A surface that mixes acidic and basic side chains, many of them on loops, poses an awkward problem: a binder has to replace the water around each charge it covers without bringing like charges together. The site considered here lies on the Arf-GAP domain of human stromal membrane-associated protein 1, and the binder is an antibody Fv. All structures and binding effects are computed predictions, with no experimental measurements behind them.

Target: QLILSKLLREEDNKYCADCEAKGPRWASWNIGVFICIRCAGIHRNLGVHISRVKSVNLDQWTAEQIQCMQDMGNTKARLLYEANLPENFRRPQTDQAVEFFIRDKYEKKKYYDKNAIAI

Starting design: VH: QVQLVQSGAEVKKPGASVKVSCKASGYFFGRYSIHWVRQAPGQGLEWMGRINTLNGKTKYAPRLQDRVTMTRDTSTSTVYMELSSLRSEDTAVYYCARLGLYQVSPELEKAYWGQGTTVTVSS VL: DVVMTQSPLSLPVTLGQPASISCKSSQSLPSENSGSYLNWFQQRPGQSPRRLIYKVSDRSSGVPDRFSGSGSGTDFTLKISRVEAEDVGVYYCMQTFSDPYTFGQGTRLEIK

This is the structural model for those sequences.
């Protein structure tokens, strides 16, 4: 809880990883991203083999789940999962467009580059 | 606090090259592209190109693409712009900028500019 | 290349009065996906530019609400509802829809 609160103060973690809505209070702990309630619902529909959703404030977190969030976060996740987005990409804001974007991003890994972040 | 600090003024002869540096601080260097914009004396702004600081991919304005090279050094968080075969019309102030384009929120889309580097090309 | 054409190029204004600057693009700029690619920059004398407006009408952080942008397609406008002395400078529109990114010629705003 305290560690998650500290992480949420980092600049990119103040905005949903997918739609950039302010103040995300949900997370996909296996992916390592903070997301808003709408995007969290979409992530649940991907299935637990892709995304494992928790509420930051309402669910209990294991040390391993917290460590996943510390290791990734929205900055690194953007660089990894959005590496191949067009330079002029504007984030979708309608529910349907956001759902397509989230499936492209995490289910299809359309924009993913595993080598985007140097170790 | 986000800051872009450029190298100092340069005086060059026609036919020479100039390399201007732009050191970024206050954010994760690979998060944003860096753009270069120049302004000749008394003239408007001209976009020269951009570099993706994470992967080094560049896009140059077609008028300059044969003469401009942009590079970055992730270990020093520094972008370089080199312009070769200088002409007197290349005399300008050269700016680097983190333009913050294509973000949803105003805090993420805030633009930051370097202080500018005067390059004078004289025979 | 998309050509951005500003008018007027010189704009003397009385303090406290409104000002309006036109910017026309040689190609239509799309407004889909909640984003036009039209920006406005201000350059005060002796300073680096700063962005005032993005997405046609959204004010950048810290920009006073007397600045507003509007338009669509090929026709865009920056308005200042009440000009203040600190507004002196050159104003540029910029498109970021297609490479190369291009600026208008600039509009010099002066207090008369």
């Amino acid at each position: 809880q305290l560690i998650l609160s500290k992480l949420l103060r980092e600049e990119d973690n103040k905005y949903c990883a997918d739609c950039e809505a302010k103040g995300p209070r949900w997370a996909s702990w296996n992916i390592g991203v903070f997301i808003c309630i709408r995007c969290a619902g979409i992530h649940r529909n991907l299935g637990v083999h892709i995304s494992r959703v928790k509420s930051v404030n309402l669910d209990q977190w294991t040390a391993e789940q917290i460590q996943c969030m510390q290791d990734m976060g929205n900055t690194k996740a953007r660089l990894l999962y959005e590496a191949n987005l067009p330079e002029n990409f504007r984030r979708p804001q309608t529910d349907q467009a956001v759902e397509f974007f989230i499936r492209d991003k995490y289910e299809k890994k359309k924009y993913y580059d595993k080598n985007a972040i140097a170790i | 606090q986000v800051q872009l600090v450029q190298s100092g003024a340069e005086v060059k002869k026609p036919g020479a090259s100039v390399k201007v540096s732009c050191k970024a601080s206050g954010y994760f260097f690979g998060r944003y592209s860096i753009h270069w914009v120049r302004q000749a004396p008394g003239q408007g702004l001209e976009w020269m190109g951009r570099i993706n600081t994470l992967n080094g991919k560049t896009k140059y304005a077609p008028r300059l693409q044969d003469r401009v090279t942009m590079t970055r050094d992730t270990s020093t968080s520094t972008v370089y712009m080199e312009l070769s075969s200088l002409r007197s019309e290349d005399t300008a102030v050269y700016y680097c900028a983190r333009l913050g384009l294509y973000q949803v929120s105003p805090e993420l889309e805030k633009a930051y500019w370097g202080q500018g580097t005067t390059v004078t090309v004289s025979s | 290349d998309v050509v951005m054409t500003q008018s007027p190029l010189s704009l003397p204004v009385t303090l406290g009065q409104p000002a309006s600057i036109s910017c026309k693009s040689s190609q239509s700029l799309p407004s889909e996906n909640s984003g036009s690619y039209l920006n406005w920059f201000q350059q005060r004398p002796g300073q680096s530019p700063r962005r005032l407006i993005y997405k046609v009408s959204d004010r950048s952080s810290g920009v006073p609400d007397r600045f507003s942008g509007s338009g669509s397609g090929t026709d865009f406008t920056l308005k200042i509802s009440r000009v203040e002395a600190e507004d002196v400078g050159v104003y540029y529109c910029m498109q970021t829809f297609s490479d190369p990114y291009t600026f208008g010629q600039g509009t010099r705003l002066e207090i008369k």

Numbering is sequential along each chain. Each step changes the reference, meaning the best design so far, and is compared with it.

## Step 1: CDR-H1

Heavy-chain G30Y replaces a glycine that only grazes target L79. Introducing it sharply decreases predicted affinity, and the change is dropped. The variant cannot be placed reliably on the target. The loop may struggle to accommodate an aromatic ring, but there are no contacts to confirm this.

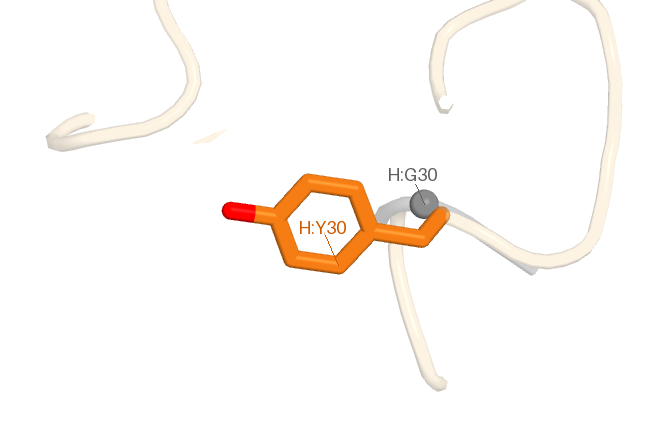
Heavy-chain G30Y is shown with the old binder laid onto the new pose, the old side chain gray and the new one orange; target residues, otherwise blue, are too distant to appear. Throughout, dashed lines are the polar contacts of just the one model drawn; only those that persist from model to model count as bonds in the text.

## Step 2: CDR-H3 and light-chain aromatics

Heavy-chain V104H comes with light-chain Y37F and F97G. The valine touches target E20, R91 and Q93, and its backbone hydrogen-bonds to E20. The tyrosine rests on target R90, and the phenylalanine's backbone bonds to target N88.

In this variant, predicted recognition of the target is far poorer than in the reference, which stays. No dependable pose emerges, so the loss cannot be traced to one change.

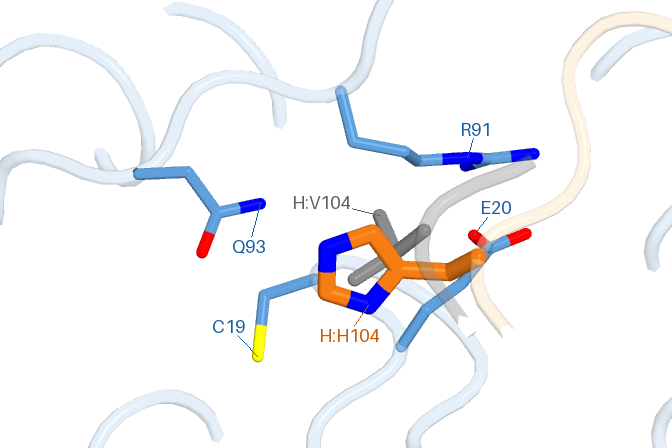
Heavy-chain V104H is shown with target C19, E20, R91 and Q93.

## Step 3: CDR-H2

The heavy-chain changes are R50N, L54W and K57H. The arginine lies against target E87 and the leucine against target L79 and A116, while the lysine has no lasting contact.

Together they are a setback for predicted binding and are discarded. Heavy-chain N50 hydrogen-bonds to target E87, which also gains a salt bridge from heavy-chain K59. However, the tryptophan keeps only target L79, and packing on target Y15 and R90 is lost elsewhere. The new polar contacts may not repay a poorer fit.

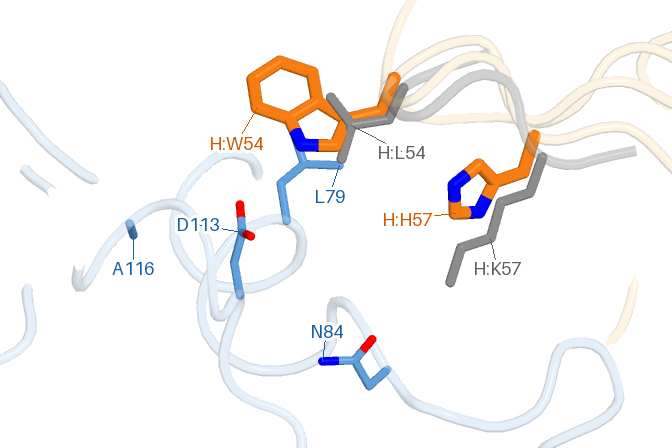
Heavy-chain L54W and K57H are shown with target L79, N84, D113 and A116.

## Step 4: CDR-H3

Heavy-chain Q103Y, V104T and E107D alter a glutamine whose backbone bonds to target R90, the valine on target E20, R91 and Q93, and a glutamate salt-bridged to target K22.

The modelled interaction is greatly weakened, and the reference stands. Aspartate's shorter reach could strain the salt bridge, but without a trustworthy pose this is conjecture.

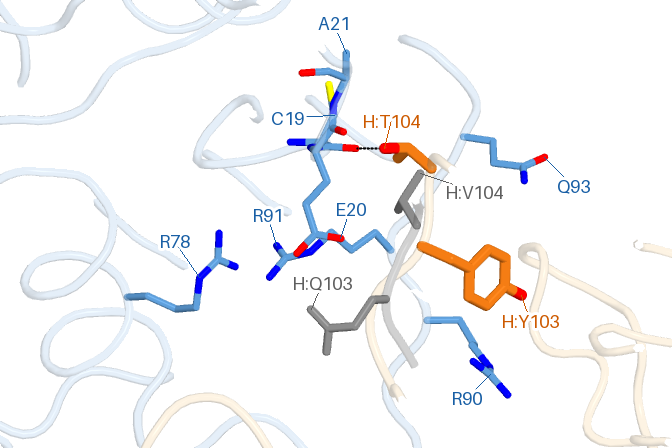
Heavy-chain V104T and Q103Y are shown with target residues including E20, R90, R91 and Q93.

## Step 5: All heavy-chain CDRs

Heavy-chain S33H, L54F and V104K enlarge three side chains. The serine hydrogen-bonds to target E87, the leucine touches target L79 and A116, and the valine meets target E20, R91 and Q93.

If these changes go ahead, the reference is predicted to be much the better binder, so it stays. Crowding is a possible cause, although the variant's placement is too uncertain to show it.

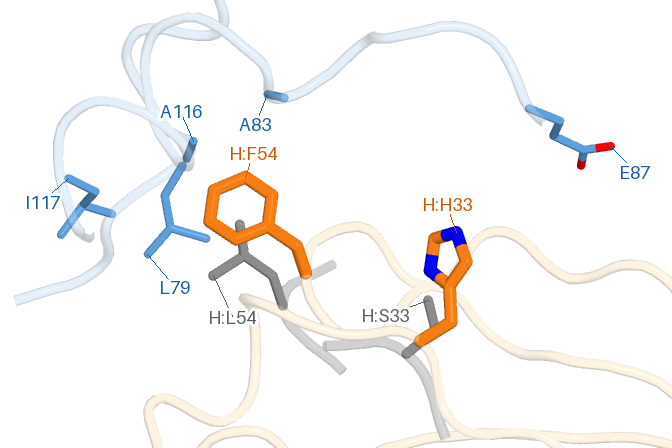
Heavy-chain L54F and S33H are shown with target L79, A83, E87, A116 and I117.

## Step 6: CDR-H3 and CDR-L1

Heavy-chain Y102R and S105T join light-chain G35S. The tyrosine lies across target E87, N88 and R90, the serine touches target Y15, and the glycine skims target R90.

Introducing them greatly decreases computed affinity, and none is kept. No reliable complex is found. An arginine beside target R90 could be repelled, but its effect is not isolated.

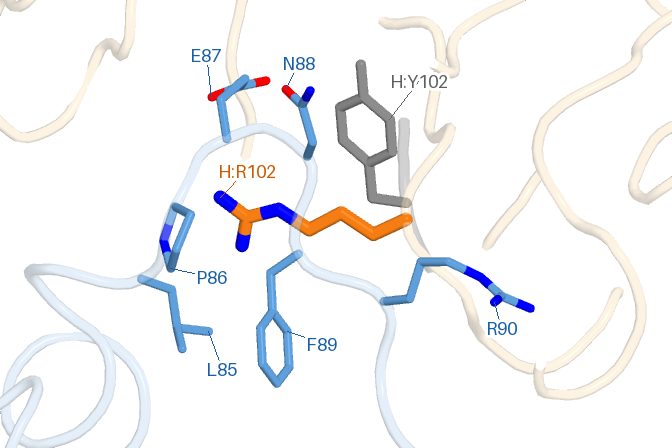
Heavy-chain Y102R is shown with target L85 through R90.

## Step 7: CDR-H1 and CDR-H3

The heavy-chain changes are G30L, S105N and E109A. The glycine grazes target L79, the serine touches target Y15, and the glutamate forms a salt bridge with target R90.

Predicted recognition is improved, and this variant becomes the reference. The leucine only brushes target T75 and R78, the asparagine's backbone bonds to target E20, and the alanine has no stable contact. The new hydrogen bond may help, though no change can be credited alone. The salt bridge is dispensable in this combination, perhaps because it scarcely repays the cost of dehydrating its charges.

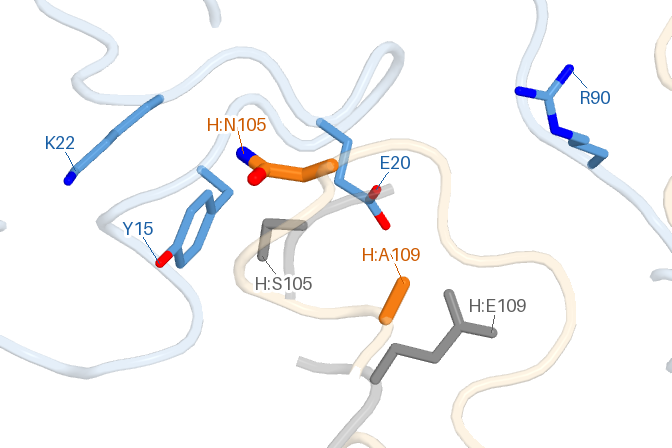
Heavy-chain S105N and E109A are shown with target Y15, E20, K22 and R90.

## Step 8: CDR-H3 and light-chain charge

Heavy-chain Q103T accompanies light-chain P30E and S60D. The glutamine now makes only glancing contact with target E20, and neither light-chain residue steadily touches the target.

The set is a setback for modelled binding and is dropped. The threonine settles against target E20 and both new acids stay unengaged, while heavy-chain Y102 loses its packing on target N88, and heavy-chain V104 on target E20 and Q93. CDR-H3 may therefore sit less snugly.

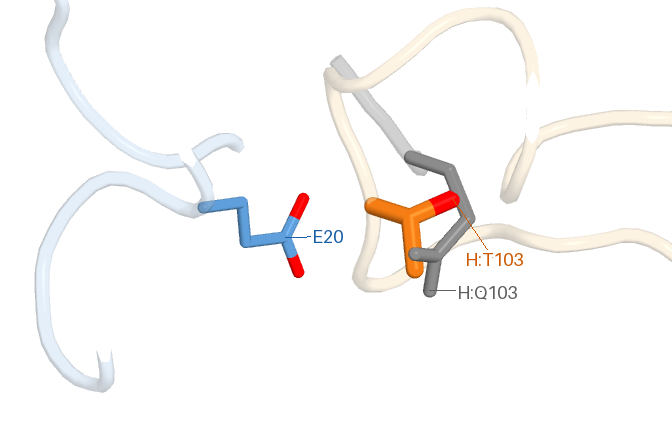
Heavy-chain Q103T is shown with target E20.

## Step 9: Across the heavy-chain face

Heavy-chain F28N, R50H and N105H replace a phenylalanine lying on target E11, D12 and T75, an arginine now salt-bridged to target E87, and the asparagine whose backbone bonds to target E20.

The predicted interaction is much weakened, leaving the reference in place. Heavy-chain N28 retains only target T75. Heavy-chain H50 hydrogen-bonds to target E87, and heavy-chain H105 keeps its backbone bond and touches target Y15. Elsewhere, heavy-chain S33 and Y102 both lose contacts with target E87. These losses and the missing aromatic ring plausibly outweigh the gains.

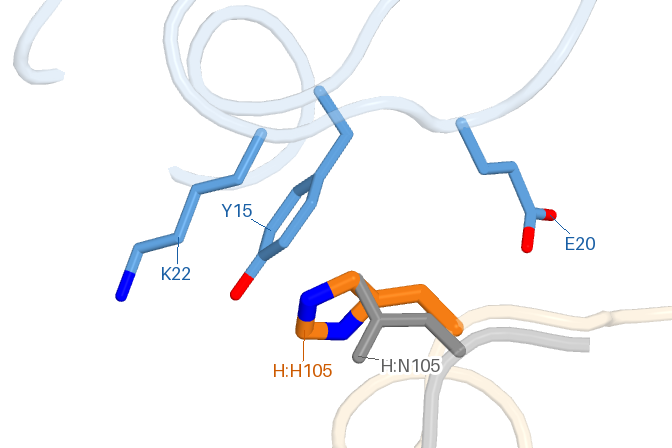
Heavy-chain N105H is shown with target Y15, E20 and K22.

## Step 10: CDR-H1, CDR-H3 and CDR-L1

Heavy-chain Q103T and light-chain P30E return, this time with heavy-chain Y32N. The glutamine grazes target E20, while the proline and tyrosine have no persistent contact.

With these changes, the reference is predicted to be outperformed, and all three are carried forward. The threonine hydrogen-bonds to target E20 and touches target R91. Heavy-chain R31 gains a salt bridge to target E20, and heavy-chain Y102 pairs backbone to backbone with target R91.

The only differences from step 8 are the added heavy-chain Y32N and the absent light-chain S60D. Neither position steadily contacts the target, suggesting an indirect effect, perhaps on loop shape.

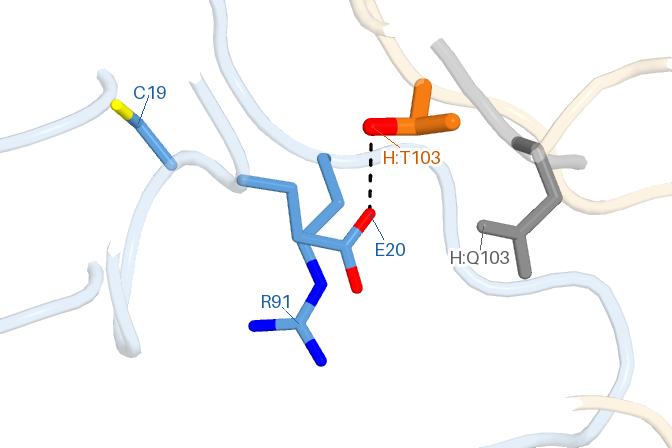
Heavy-chain Q103T is shown with target C19, E20 and R91.

## Step 11: Heavy-chain position 104

Heavy-chain V104H is made alone, at a valine that now rests only on target Q93. Introducing it leaves predicted affinity about unchanged, and valine stays. Histidine keeps that contact and bonds to the backbone of target R91, but lost packing on target R78, R90 and R91 may offset this. Such tolerance casts suspicion on the light-chain changes of step 2, although the reference there is different.

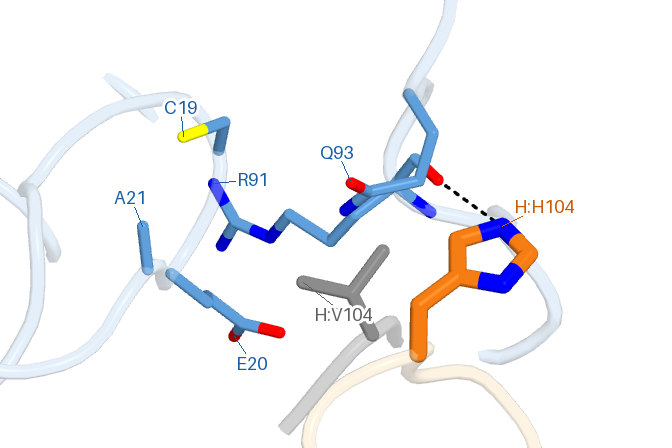
Heavy-chain V104H is shown with target C19, E20, A21, R91 and Q93.

## Step 12: The middle of CDR-H3

The heavy-chain changes are L101Y, Y102V and V104L. The leucine skims target E20, the tyrosine covers target N88 and R90 while bonding to R91, and the valine touches target Q93.

Computed recognition is poorer than in the reference, which is retained. Heavy-chain Y101 hydrogen-bonds to target E20, and heavy-chain L104 keeps target Q93. Heavy-chain V102 preserves the backbone bond but no longer reaches target N88, suggesting that a small branched side chain cannot replace the broad ring.

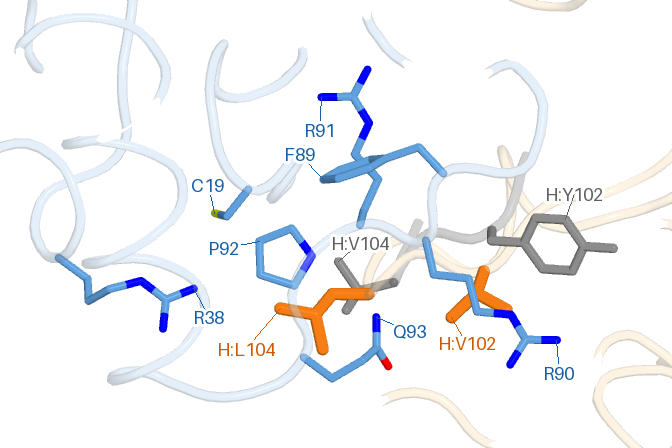
Heavy-chain Y102V and V104L are shown with target C19, R38 and F89 through Q93.

## Step 13: Heavy-chain position 103

Heavy-chain T103K replaces the threonine that hydrogen-bonds to target E20 and touches R91. It is a setback for predicted binding and is not kept. Lysine forms a salt bridge with target E20, yet the backbone bond between heavy-chain Y102 and target R91 disappears. A long cation probably fits poorly where the acid has an arginine for a neighbour.

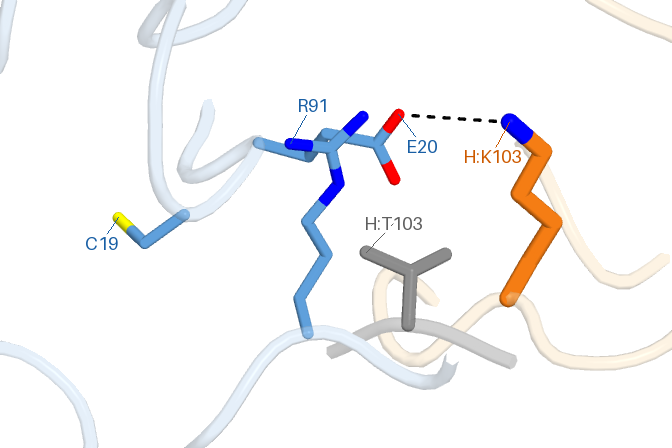
Heavy-chain T103K is shown with target C19, E20 and R91.

## Step 14: CDR-L1 and CDR-L3

The light-chain changes are S34T, S36I and P100V. The first serine touches target R90, the second bonds to it through its backbone, and the proline has no steady partner.

The modelled interaction is roughly preserved, and the reference stays. Threonine adds a backbone bond to target R90, isoleucine keeps the existing one, and valine remains unengaged. Backbone contacts depend little on side-chain identity, which may explain the tolerance, while heavy-chain gains and losses appear to cancel.

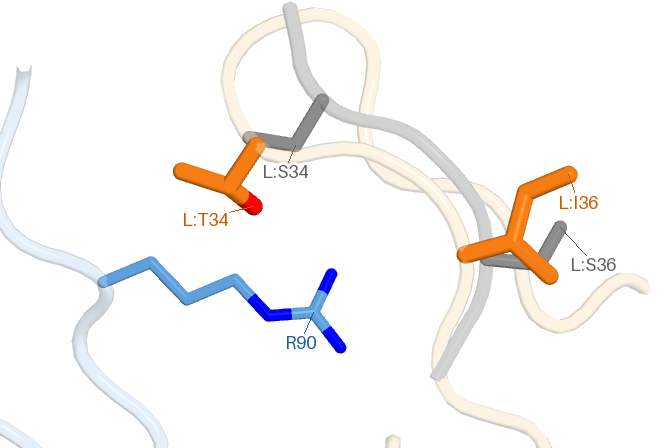
Light-chain S34T and S36I are shown with target R90.

## Step 15: Size and charge in CDR-H3

Heavy-chain Y102G, T103R and A109L replace the tyrosine along target N88, R90 and R91, the threonine on target E20 and R91, and an alanine without stable contacts.

If they go ahead, the reference is expected to be by far the better binder, so they are discarded. Glycine keeps the backbone bond but none of the packing, and leucine finds no partner. Arginine pairs with target E20 but sits near target R91, while heavy-chain R31 loses its own bridge to that glutamate. Ring loss and charge repulsion probably both contribute.

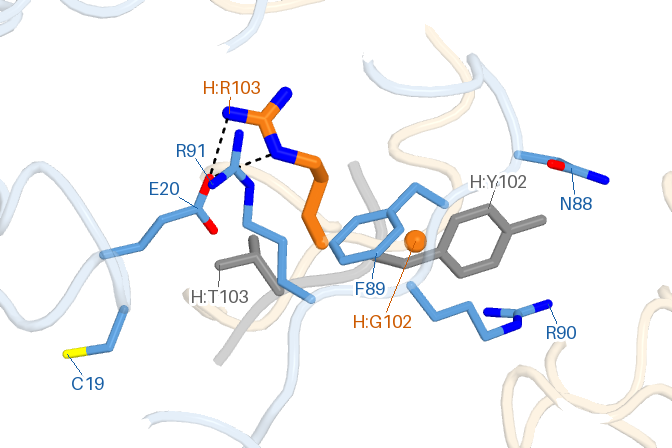
Heavy-chain Y102G and T103R are shown with target C19, E20 and N88 through R91.

## Step 16: Heavy-chain position 50

Heavy-chain R50V removes an arginine that lies against target E87 and forms a salt bridge with it. Introducing it slightly increases predicted affinity, and it is kept. Valine still touches that glutamate, while light-chain Y37 loses a hydrogen bond to target N88 and light-chain K55 its packing on target R90. The contacts do not explain the small gain.

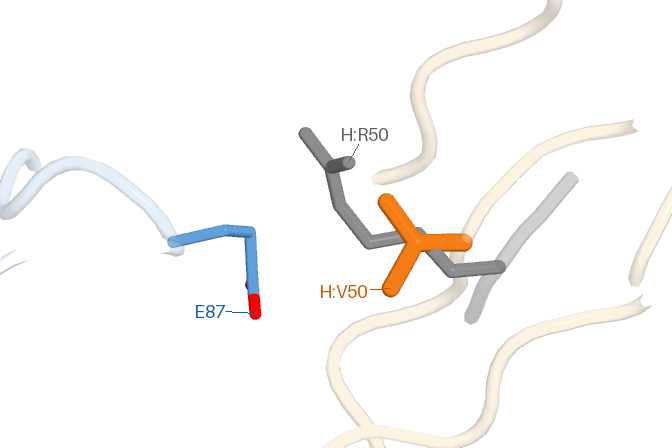
Heavy-chain R50V is shown with target E87.

## The resulting design

The best design overall carries heavy-chain G30L, Y32N, R50V, Q103T, S105N and E109A with light-chain P30E. It is predicted to bind far better than the starting design, and its interface is modelled with confidence.

Final design: VH: QVQLVQSGAEVKKPGASVKVSCKASGYFFLRNSIHWVRQAPGQGLEWMGVINTLNGKTKYAPRLQDRVTMTRDTSTSTVYMELSSLRSEDTAVYYCARLGLYTVNPELAKAYWGQGTTVTVSS VL: DVVMTQSPLSLPVTLGQPASISCKSSQSLESENSGSYLNWFQQRPGQSPRRLIYKVSDRSSGVPDRFSGSGSGTDFTLKISRVEAEDVGVYYCMQTFSDPYTFGQGTRLEIK

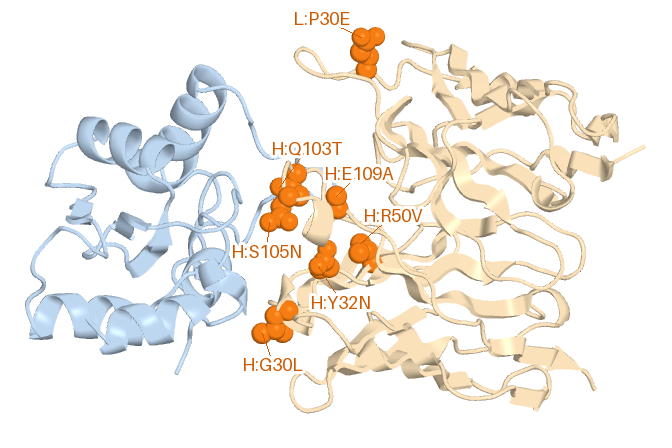
The final complex has the target in pale blue, the binder in pale orange, and side chains that differ from the start as orange spheres.

## What the target wants

The predictions favor a CDR-H3 that spans target E20 and the loop from target N88 to Q93. Heavy-chain position 102 appears to want a broad aromatic ring: every variant lacking its tyrosine fares worse, though always alongside other changes. At heavy-chain 103, small polar threonine is preferred to lysine, while heavy-chain 104 accepts valine or histidine against target Q93. Heavy-chain N105 and E107 supply polar partners for target Y15, E20 and K22.

Around this loop, the favored design keeps aromatic heavy-chain F28 on target E11 and D12, basic heavy-chain R31 between target D12 and E20, the small hydroxyl of heavy-chain S33 on target E87, and aliphatic heavy-chain L54 on target R78 and L79. Target N88 and R90 are held by the ring of light-chain Y37 and the backbones of light-chain S36, T96 and F97.

The predictions argue against stripping out these rings or placing a long cation beside target R91. They also give little reason to pursue every salt bridge, since those from heavy-chain 50 and 109 are dispensable and the one added at heavy-chain 103 accompanies weaker computed binding. They favor close packing and backbone hydrogen bonds, with charge pairs where these leave the fit intact.